# Ranking antibody variants against a Glutamicibacter glutaredoxin

The surface this antibody Fv covers is a mix of loops and helices on a glutaredoxin family protein from Glutamicibacter. A loop rich in small residues leads into a helix bearing arginines and an aspartate, while nearby segments mix nonpolar and charged side chains.

Target sequence: MSKLVTLYTKPGSCGQCTSTRRSLDGAKIPYQEIVVNPSDKQSIDELKLIAKKLGEPETMPYVMVLDLDTEDTDGWFGYRPDKIDALELEIAGMPGGQE

Starting design: VH: EVQLVESGGGLVQPGGSLRLSCAASGFTFSDYIMNWVRQAPGKGLEWVGEIDSTPYTITTHYAESVKGRFTISRDDSKNSLYLQMNSLKTEDTAVYYCARRDRYEEDDNLYLLGLDPWGQGTTVTVSS VL: DIVMTQTPLSLSVTPGQPASISCKSSQSLDVFFGSKDLNWVLQKPGQSPQRLIYEISNRASGVPDRFSGSGSGTDFTLKISRVEAEDVGVYYCMQSLSVKTFGQGTKLEIK

Folding the sequences together gives this model.
């Protein structure tokens, strides 16, 4: 099962970003990181739209998970160790499905 | 007591290189984001950059004025922070401070506070 | 980068009188990623900078309660209710929403 994980962060330090990197690293989940400048209004507006669609708070980081087989995207905002744990199981091929 | 001590400053010609060090003690160095801040003679404070790390990943951020020329690194086993400065310009003349980004954890969330403490500074002079 | 503009740049105060320092950011600090990303730093004559106020209004340990911070959006203020001789130095605001930037500093002197 192939997943592409992208972590969207801000320039400068961010506590939830640090916690998220730490948990992804501990789960051995590889990811790409994209730094979003606060002055990039187009990117900020897109993130706000994504947060609204997901019913998630407008906070960093945004973790995007692309399923390379289905091309579905999913994700979350902020530090979500529950989501990272579920993703780890899904990548390992463990039963669990979408929860 | 938490302490930060900078060293490695000196006189260097434009285009030259210099490496600064910051020795940390009194706290778990690997848990903290570390910063470099500089102050040109008679001028205000200018943030240079920061470095964070996990056991697997190192993340750095830099001021635009130093990107591509300065590199921040750390050695957590030596409780040490470094600033490698290349292609130095006269406008890089300053006192360089290291500073710790203070932090607070609650319920697995990390909250980042202001810069505390600051070191005493080390002076870099870039002059012909 | 976010530009931080302090006023006044210099302030002469009679001991016992109040002082107020303004800090304005070139963009709102209440944006999507931000929270309370405004800090105040004091540099006393001949000393290294020291943390004064973090998260807009929280005094650092050992800072007297005559210091207070306030503000939101683009407008922030540091107030000293009664200036004392030990308060001389240069006061800087700093935003940490993005790559950190400082204001120009405000020099406080006793008159």
């Amino acid at each position: 099962m192939s997943k592409l994980v992208t972590l969207y962060t801000k320039p400068g330090s961010c506590g939830q970003c640090t916690s998220t990197r730490r948990s992804l690293d501990g789960a051995k989940i590889p990811y790409q990181e994209i730094v979003v400048n606060p002055s990039d209004k187009q990117s900020i507006d897109e993130l706000k739209l994504i947060a609204k669609k997901l019913g998630e708070p407008e906070t960093m980081p945004y973790v995007m998970v692309l399923d390379l087989d289905t091309e579905d995207t999913d994700g979350w905002f902020g530090y979500r160790p529950d989501k990272i744990d579920a993703l780890e199981l899904e990548i390992a091929g463990m039963p669990g499905g979408q929860e | 007591e938490v302490q930060l001590v900078e060293s490695g400053g000196g006189l260097v010609q434009p285009g030259g290189s210099l490496r600064l060090s910051c020795a940390a003690s009194g706290f778990t160095f690997s848990d903290y984001i570390m910063n470099w801040v500089r102050q040109a003679p008679g001028k205000g404070l200018e943030w240079v950059g920061e470095i964070d790390s996990t056991p697997y990943t190192i993340t750095t951020h830099y001021a635009e004025s130093v990107k591509g020329r300065f590199t921040i690194s750390r050695d957590d086993s030596k409780n040490s922070l470094y600033l490698q400065m290349n292609s130095l310009k006269t406008e890089d003349t300053a006192v360089y401070y290291c500073a710790r980004r203070d932090r607070y954890e609650e319920d697995d969330n990390l909250y980042l506070l202001g810069l505390d403490p600051w070191g005493q500074g080390t002076t870099v002079t870039v002059s012909s | 980068d976010i530009v931080m503009t302090q006023t006044p740049l210099s302030l002469s105060v009679t001991p016992g009188q109040p002082a107020s320092i303004s800090c304005k950011s070139s963009q709102s600090l209440d944006v999507f990623f931000g929270s309370k990303d405004l800090n105040w730093v004091l540099q006393k004559p001949g000393q290294s900078p020291q943390r004064l106020i973090y998260e807009i209004s929280n005094r650092a340990s050992g800072v007297p309660d005559r210091f207070s911070g306030s503000g939101s959006g683009t407008d922030f203020t540091l107030k000293i209710s009664r200036v004392e001789a030990e308060d001389v130095g240069v006061y800087y605001c700093m935003q940490s929403l993005s790559v950190k930037t400082f204001g120009q500093g405000t020099k406080l002197e006793i008159k």

All structures and outcomes here are model predictions, so experiments might tell a different story. Numbering runs sequentially along each chain. Antibody residues are marked heavy or light, and the rest belong to the target. Each trial is compared with the parent sequence, the best-ranked variant so far.

## Heavy Y56D

Predicted affinity decreases with heavy Y56D, which trades an aromatic ring in CDR-H2 for a short acid. Neither this variant nor the starting design has a reliable placement on the target, so contacts cannot explain why. The tyrosine stays.

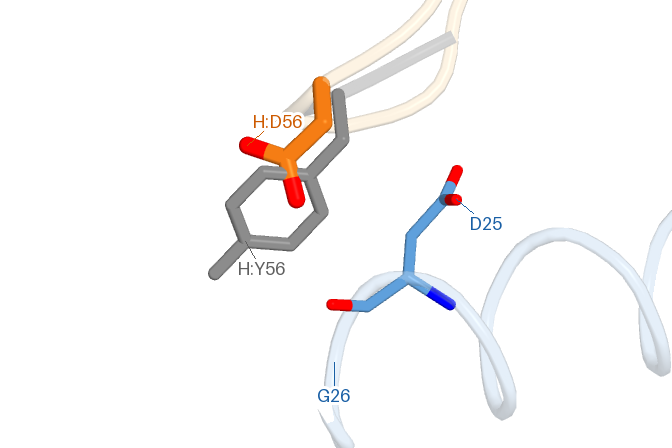
Heavy Y56D with target D25 and G26, showing the old side chain in gray, the new one in orange and target residues in blue. The close-ups each come from a single predicted structure, whose polar contacts are dashed; the text follows the consensus of the predictions, so the two can differ.

## Heavy D108I

Heavy D108I, in CDR-H3, comes out behind in the prediction. A branched hydrocarbon replaces a negative charge, but the binding geometry remains uncertain, and the substitution is dropped.

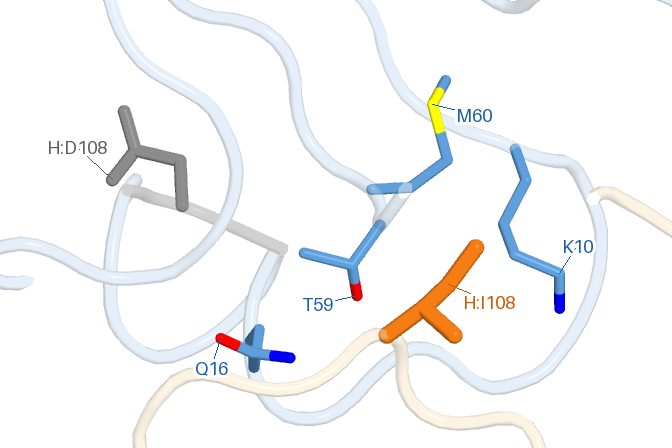
Heavy D108I with target K10, Q16, T59 and M60, the old binder overlaid on the new pose.

## Light V99T

Computed binding goes down with light V99T in CDR-L3. Threonine keeps valine's shape and adds a hydroxyl, though there are no dependable contacts to interpret. Valine is retained.

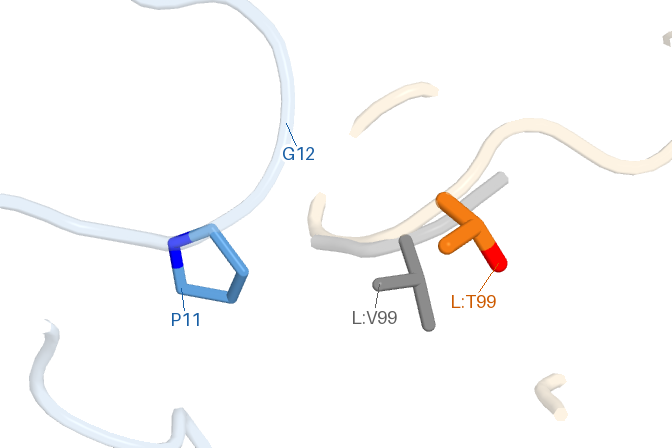
Light V99T with target P11 and G12.

## Heavy T57S, heavy L112N and light F32A

Combining heavy T57S (CDR-H2), heavy L112N (CDR-H3) and light F32A (CDR-L1) makes the modelled interaction weaker. All three remove nonpolar surface, but the pose is unresolved and their effects cannot be separated. None is kept.

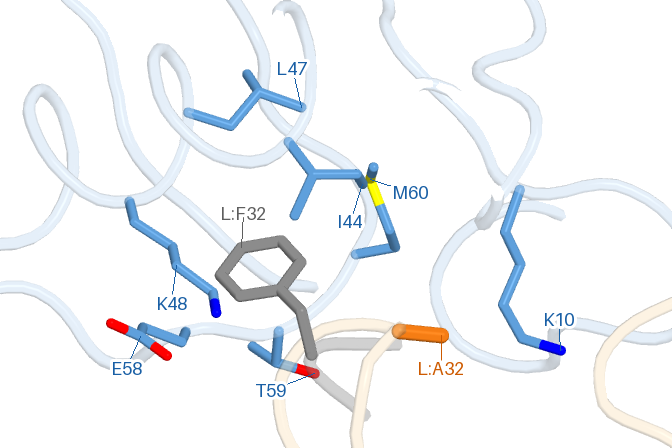
Light F32A with target residues including K10, I44 and M60.

## Heavy D108F

The heavy D108F variant is predicted to bind more weakly and is set aside. Its placement is also uncertain, but the results for phenylalanine and isoleucine suggest that hydrophobic bulk does not suit this CDR-H3 position.

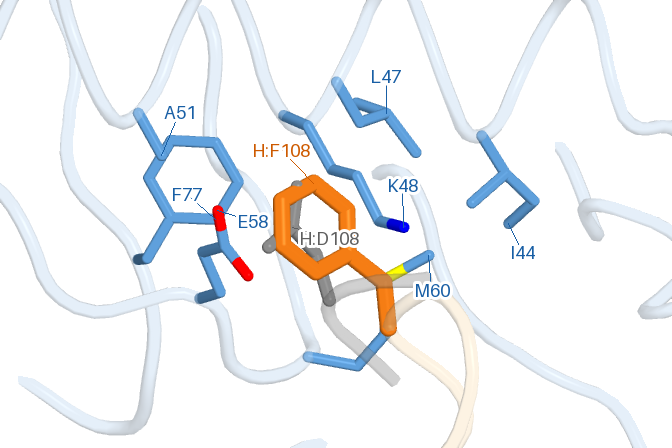
Heavy D108F with target residues including I44, M60 and F77, the old binder overlaid on the new pose.

## Light F33P

Predicted affinity increases with light F33P in CDR-L1. The antibody now adopts a well-defined pose, with the proline resting against E58. Proline restricts the backbone and may steady the loop, or the benefit may come from removing an awkward aromatic ring. This variant becomes the parent sequence.

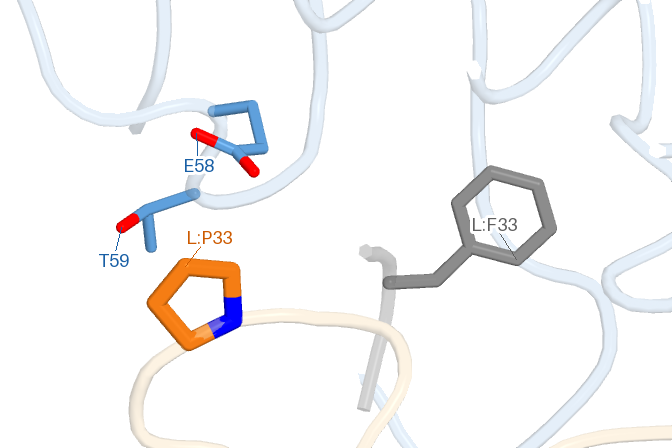
Light F33P with target E58 and T59, the old binder overlaid on the new pose.

## Heavy L112F

With heavy L112F in CDR-H3, computed binding goes down sharply. Leucine lies against C14 and G15, whereas the phenylalanine variant cannot be placed reliably. Glycine lets a partner approach the target's backbone closely, probably leaving little room for a rigid ring. Leucine stays.

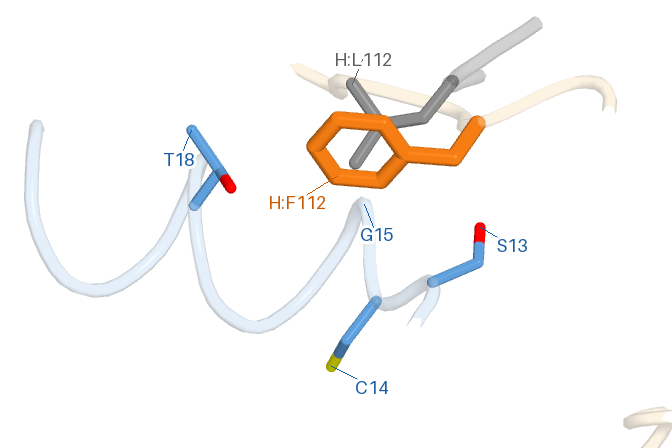
Heavy L112F with target S13, C14, G15 and T18.

## Light F32L

Light F32L, in CDR-L1, falls far behind in the prediction. Phenylalanine nestles among K10, P38, I44 and M60, and with leucine the pose becomes uncertain. Spanning this largely nonpolar patch seems to take a broad ring, so the parent sequence stands.

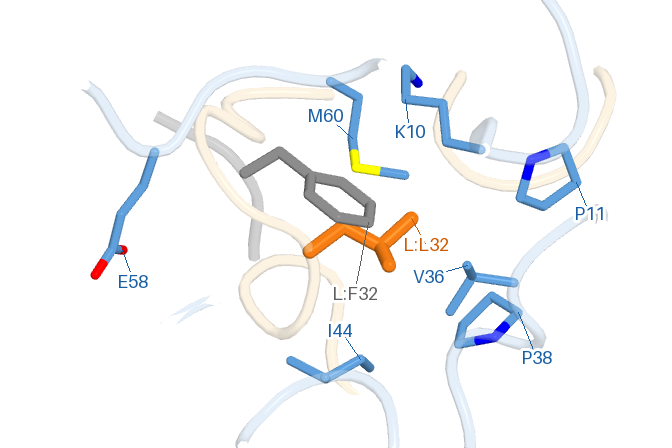
Light F32L with target residues including K10, P38, I44 and M60.

## Light S35D

The modelled interaction gets much weaker with light S35D, also in CDR-L1. Serine only grazes K10, and although aspartate might be expected to pair with that lysine, the variant has no settled pose. So slight a contact does not explain the loss. Serine is kept.

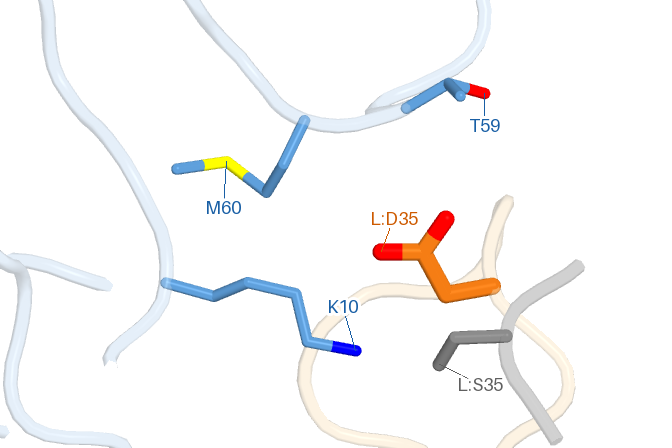
Light S35D with target K10, T59 and M60.

## Heavy L110Q

Predicted affinity is essentially unchanged by heavy L110Q in CDR-H3. Leucine sits against G15 and T18, while the polar glutamine finds no lasting partner and the antibody shifts.

Heavy D52 gains a salt bridge with R21, heavy R101 settles against S13, and heavy Y104 meets Y79. In exchange, heavy T54 leaves R22, heavy L112 leaves G15, and heavy T57 loses its hydrogen bond to D25. These changes plausibly cancel, and the parent sequence keeps leucine.

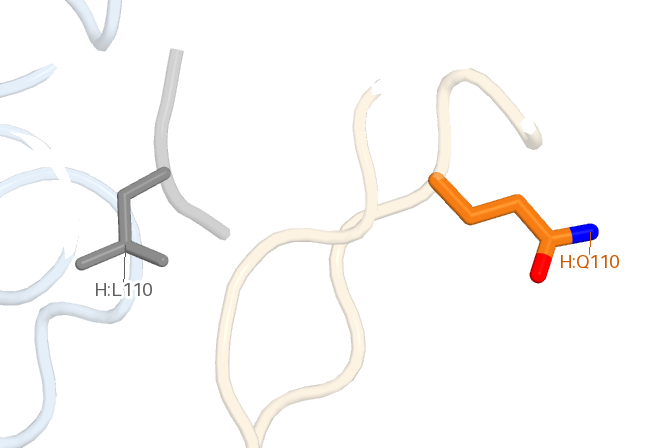
Heavy L110Q, with the old binder overlaid on the new pose.

## Heavy D31S, heavy E50M and heavy Y56H

Together, heavy D31S in CDR-H1 and heavy E50M and Y56H in CDR-H2 are predicted to make binding far weaker. In the parent sequence, heavy D31 makes a backbone hydrogen bond to R22, heavy Y56 leans on D25 and K28, and heavy E50 has no consistent partner. The variant lacks a trustworthy pose and is discarded, with no single substitution to blame.

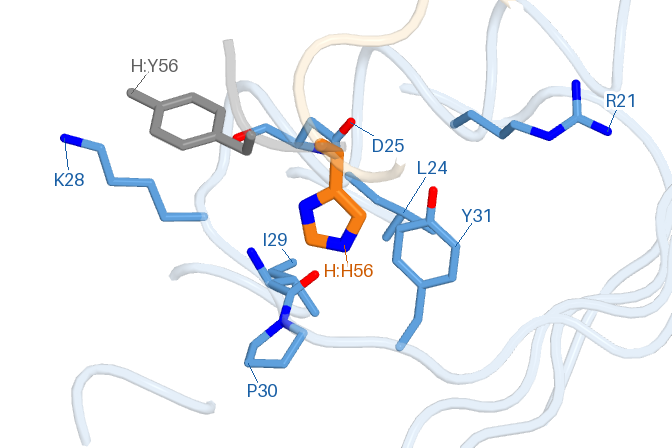
Heavy Y56H with target residues including D25 and K28, the variant overlaid on the earlier pose.

## Heavy R101E

Computed binding goes up with heavy R101E, a charge reversal in CDR-H3. Both side chains merely brush S13, but elsewhere light V99 gains a backbone-to-backbone hydrogen bond with P11. The shorter, acidic residue may let this target loop, which carries the positive K10, seat better. The substitution carries forward.

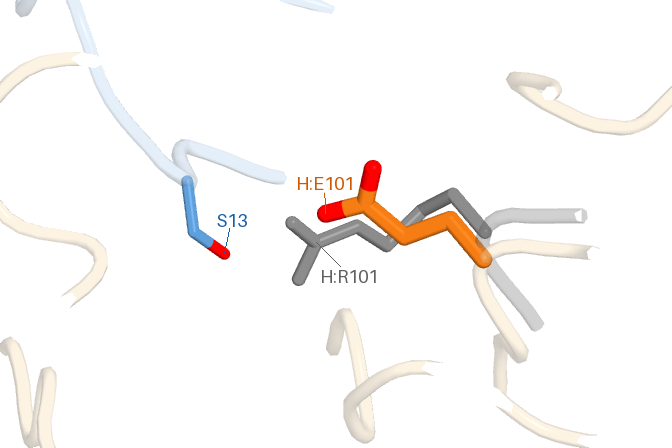
Heavy R101E with target S13.

## Heavy T59R, heavy L110A and light L97R

Predicted affinity decreases steeply with heavy T59R (CDR-H2), heavy L110A (CDR-H3) and light L97R (CDR-L3). Beforehand, heavy T59 skims R21, heavy L110 covers G15 and T18, and light L97 touches P38 while sharing a backbone hydrogen bond with G12. Afterward, the placement is unclear. Added arginines may be unwelcome near K10 and R21, though this trial isolates no cause. All three are dropped.

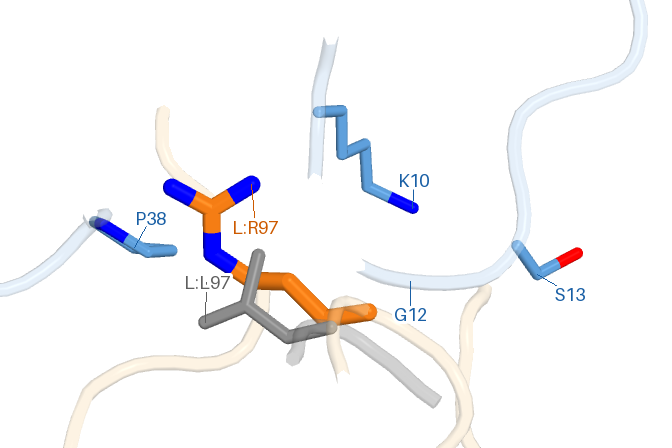
Light L97R with target K10, G12, S13 and P38, the variant overlaid on the earlier pose.

## Heavy Y56P

Heavy Y56P comes out far behind in the prediction. Proline keeps tyrosine's contact with D25 but touches Y31 instead of K28. Heavy T54 gains contact with T18, and heavy E101 a hydrogen bond to S13.

However, R22 loses both its salt bridge with heavy D52 and its hydrogen bond to the heavy D31 backbone, and D25 loses its hydrogen bond with heavy T54. Proline probably reshapes CDR-H2 at the expense of this polar network. Tyrosine remains.

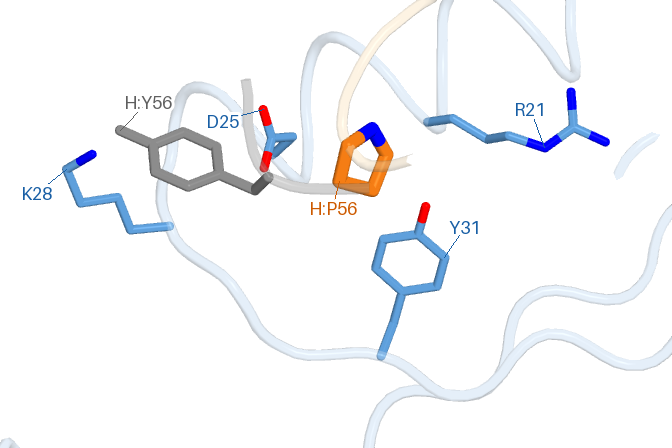
Heavy Y56P with target R21, D25, K28 and Y31.

## Heavy D108G, heavy L110I and light P33E

The variant with heavy D108G, heavy L110I and light P33E is predicted to bind more tightly. In CDR-H3, glycine replaces aspartate's faint contact with Y79 with a backbone hydrogen bond to S19. Isoleucine preserves leucine's packing against G15 and T18 and adds its own backbone bond to S19. In CDR-L1, where proline simply rests on E58, glutamate contacts P57 and E58 and hydrogen-bonds to the E58 backbone through both main chain and side chain.

Elsewhere, heavy I33 meets S13, and heavy E50 touches G12 and bonds to the S13 backbone. Packing is lost between heavy T54 and D25 and between light V31 and P38, as is the salt bridge from light D37 to K10. Freer backbones may allow the new bonds, but the credit belongs to the set, and all three are kept.

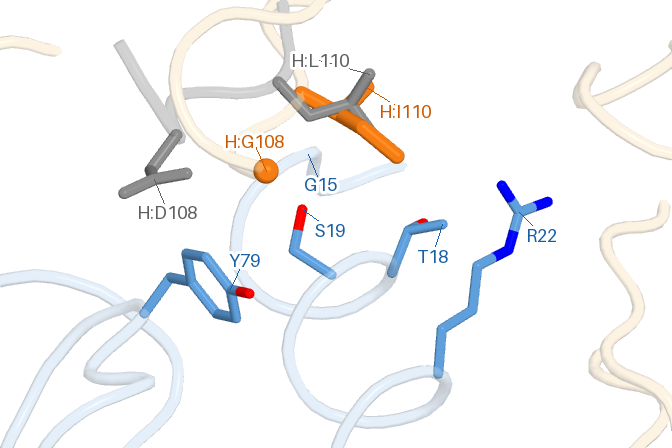
Heavy L110I and heavy D108G with target G15, T18, S19, R22 and Y79.

## The resulting design

The best variant carries heavy R101E, D108G and L110I, plus light F33E by way of proline. It is predicted to bind far more tightly than the start, with a confidently modelled interface.

Final design: VH: EVQLVESGGGLVQPGGSLRLSCAASGFTFSDYIMNWVRQAPGKGLEWVGEIDSTPYTITTHYAESVKGRFTISRDDSKNSLYLQMNSLKTEDTAVYYCAREDRYEEDGNIYLLGLDPWGQGTTVTVSS VL: DIVMTQTPLSLSVTPGQPASISCKSSQSLDVFEGSKDLNWVLQKPGQSPQRLIYEISNRASGVPDRFSGSGSGTDFTLKISRVEAEDVGVYYCMQSLSVKTFGQGTKLEIK

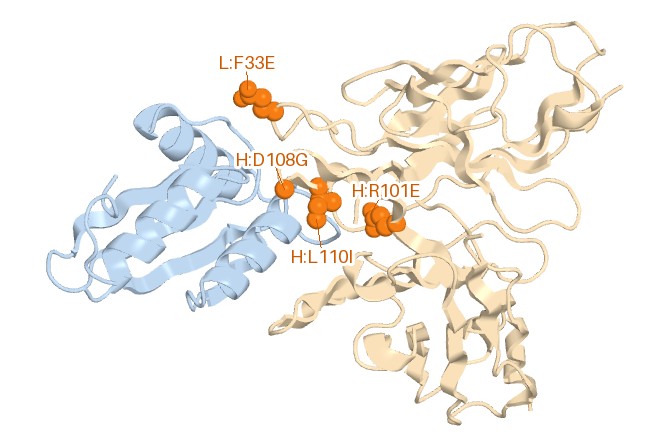
The whole final complex, with the target in pale blue, the binder in pale orange and side chains that differ from the start as orange spheres.

## What this target wants from a binder

The predictions favor nonpolar side chains matched to their sites: an aromatic ring at light 32 for the patch around P38, I44 and M60, and leucine at heavy 112 against S13 to G15. Heavy 110 appears more tolerant, with isoleucine covering G15 and T18 in the best variant.

Along the helix, they favor heavy D52 pairing with R22, and heavy T54 and Y56 engaging D25. Glutamate is preferred to arginine at heavy 101, beside S13. Backbone hydrogen bonds link light 96, 97 and 99 to K10 and P11. Others link heavy G108 and I110 to S19 and light E33 to E58, although these three residues are supported only as a group.

The predictions argue against hydrophobic bulk at heavy 108, phenylalanine at heavy 112 or light 33, a smaller side chain at light 32, aspartate at light 35, threonine at light 99, and aspartate or proline at heavy 56.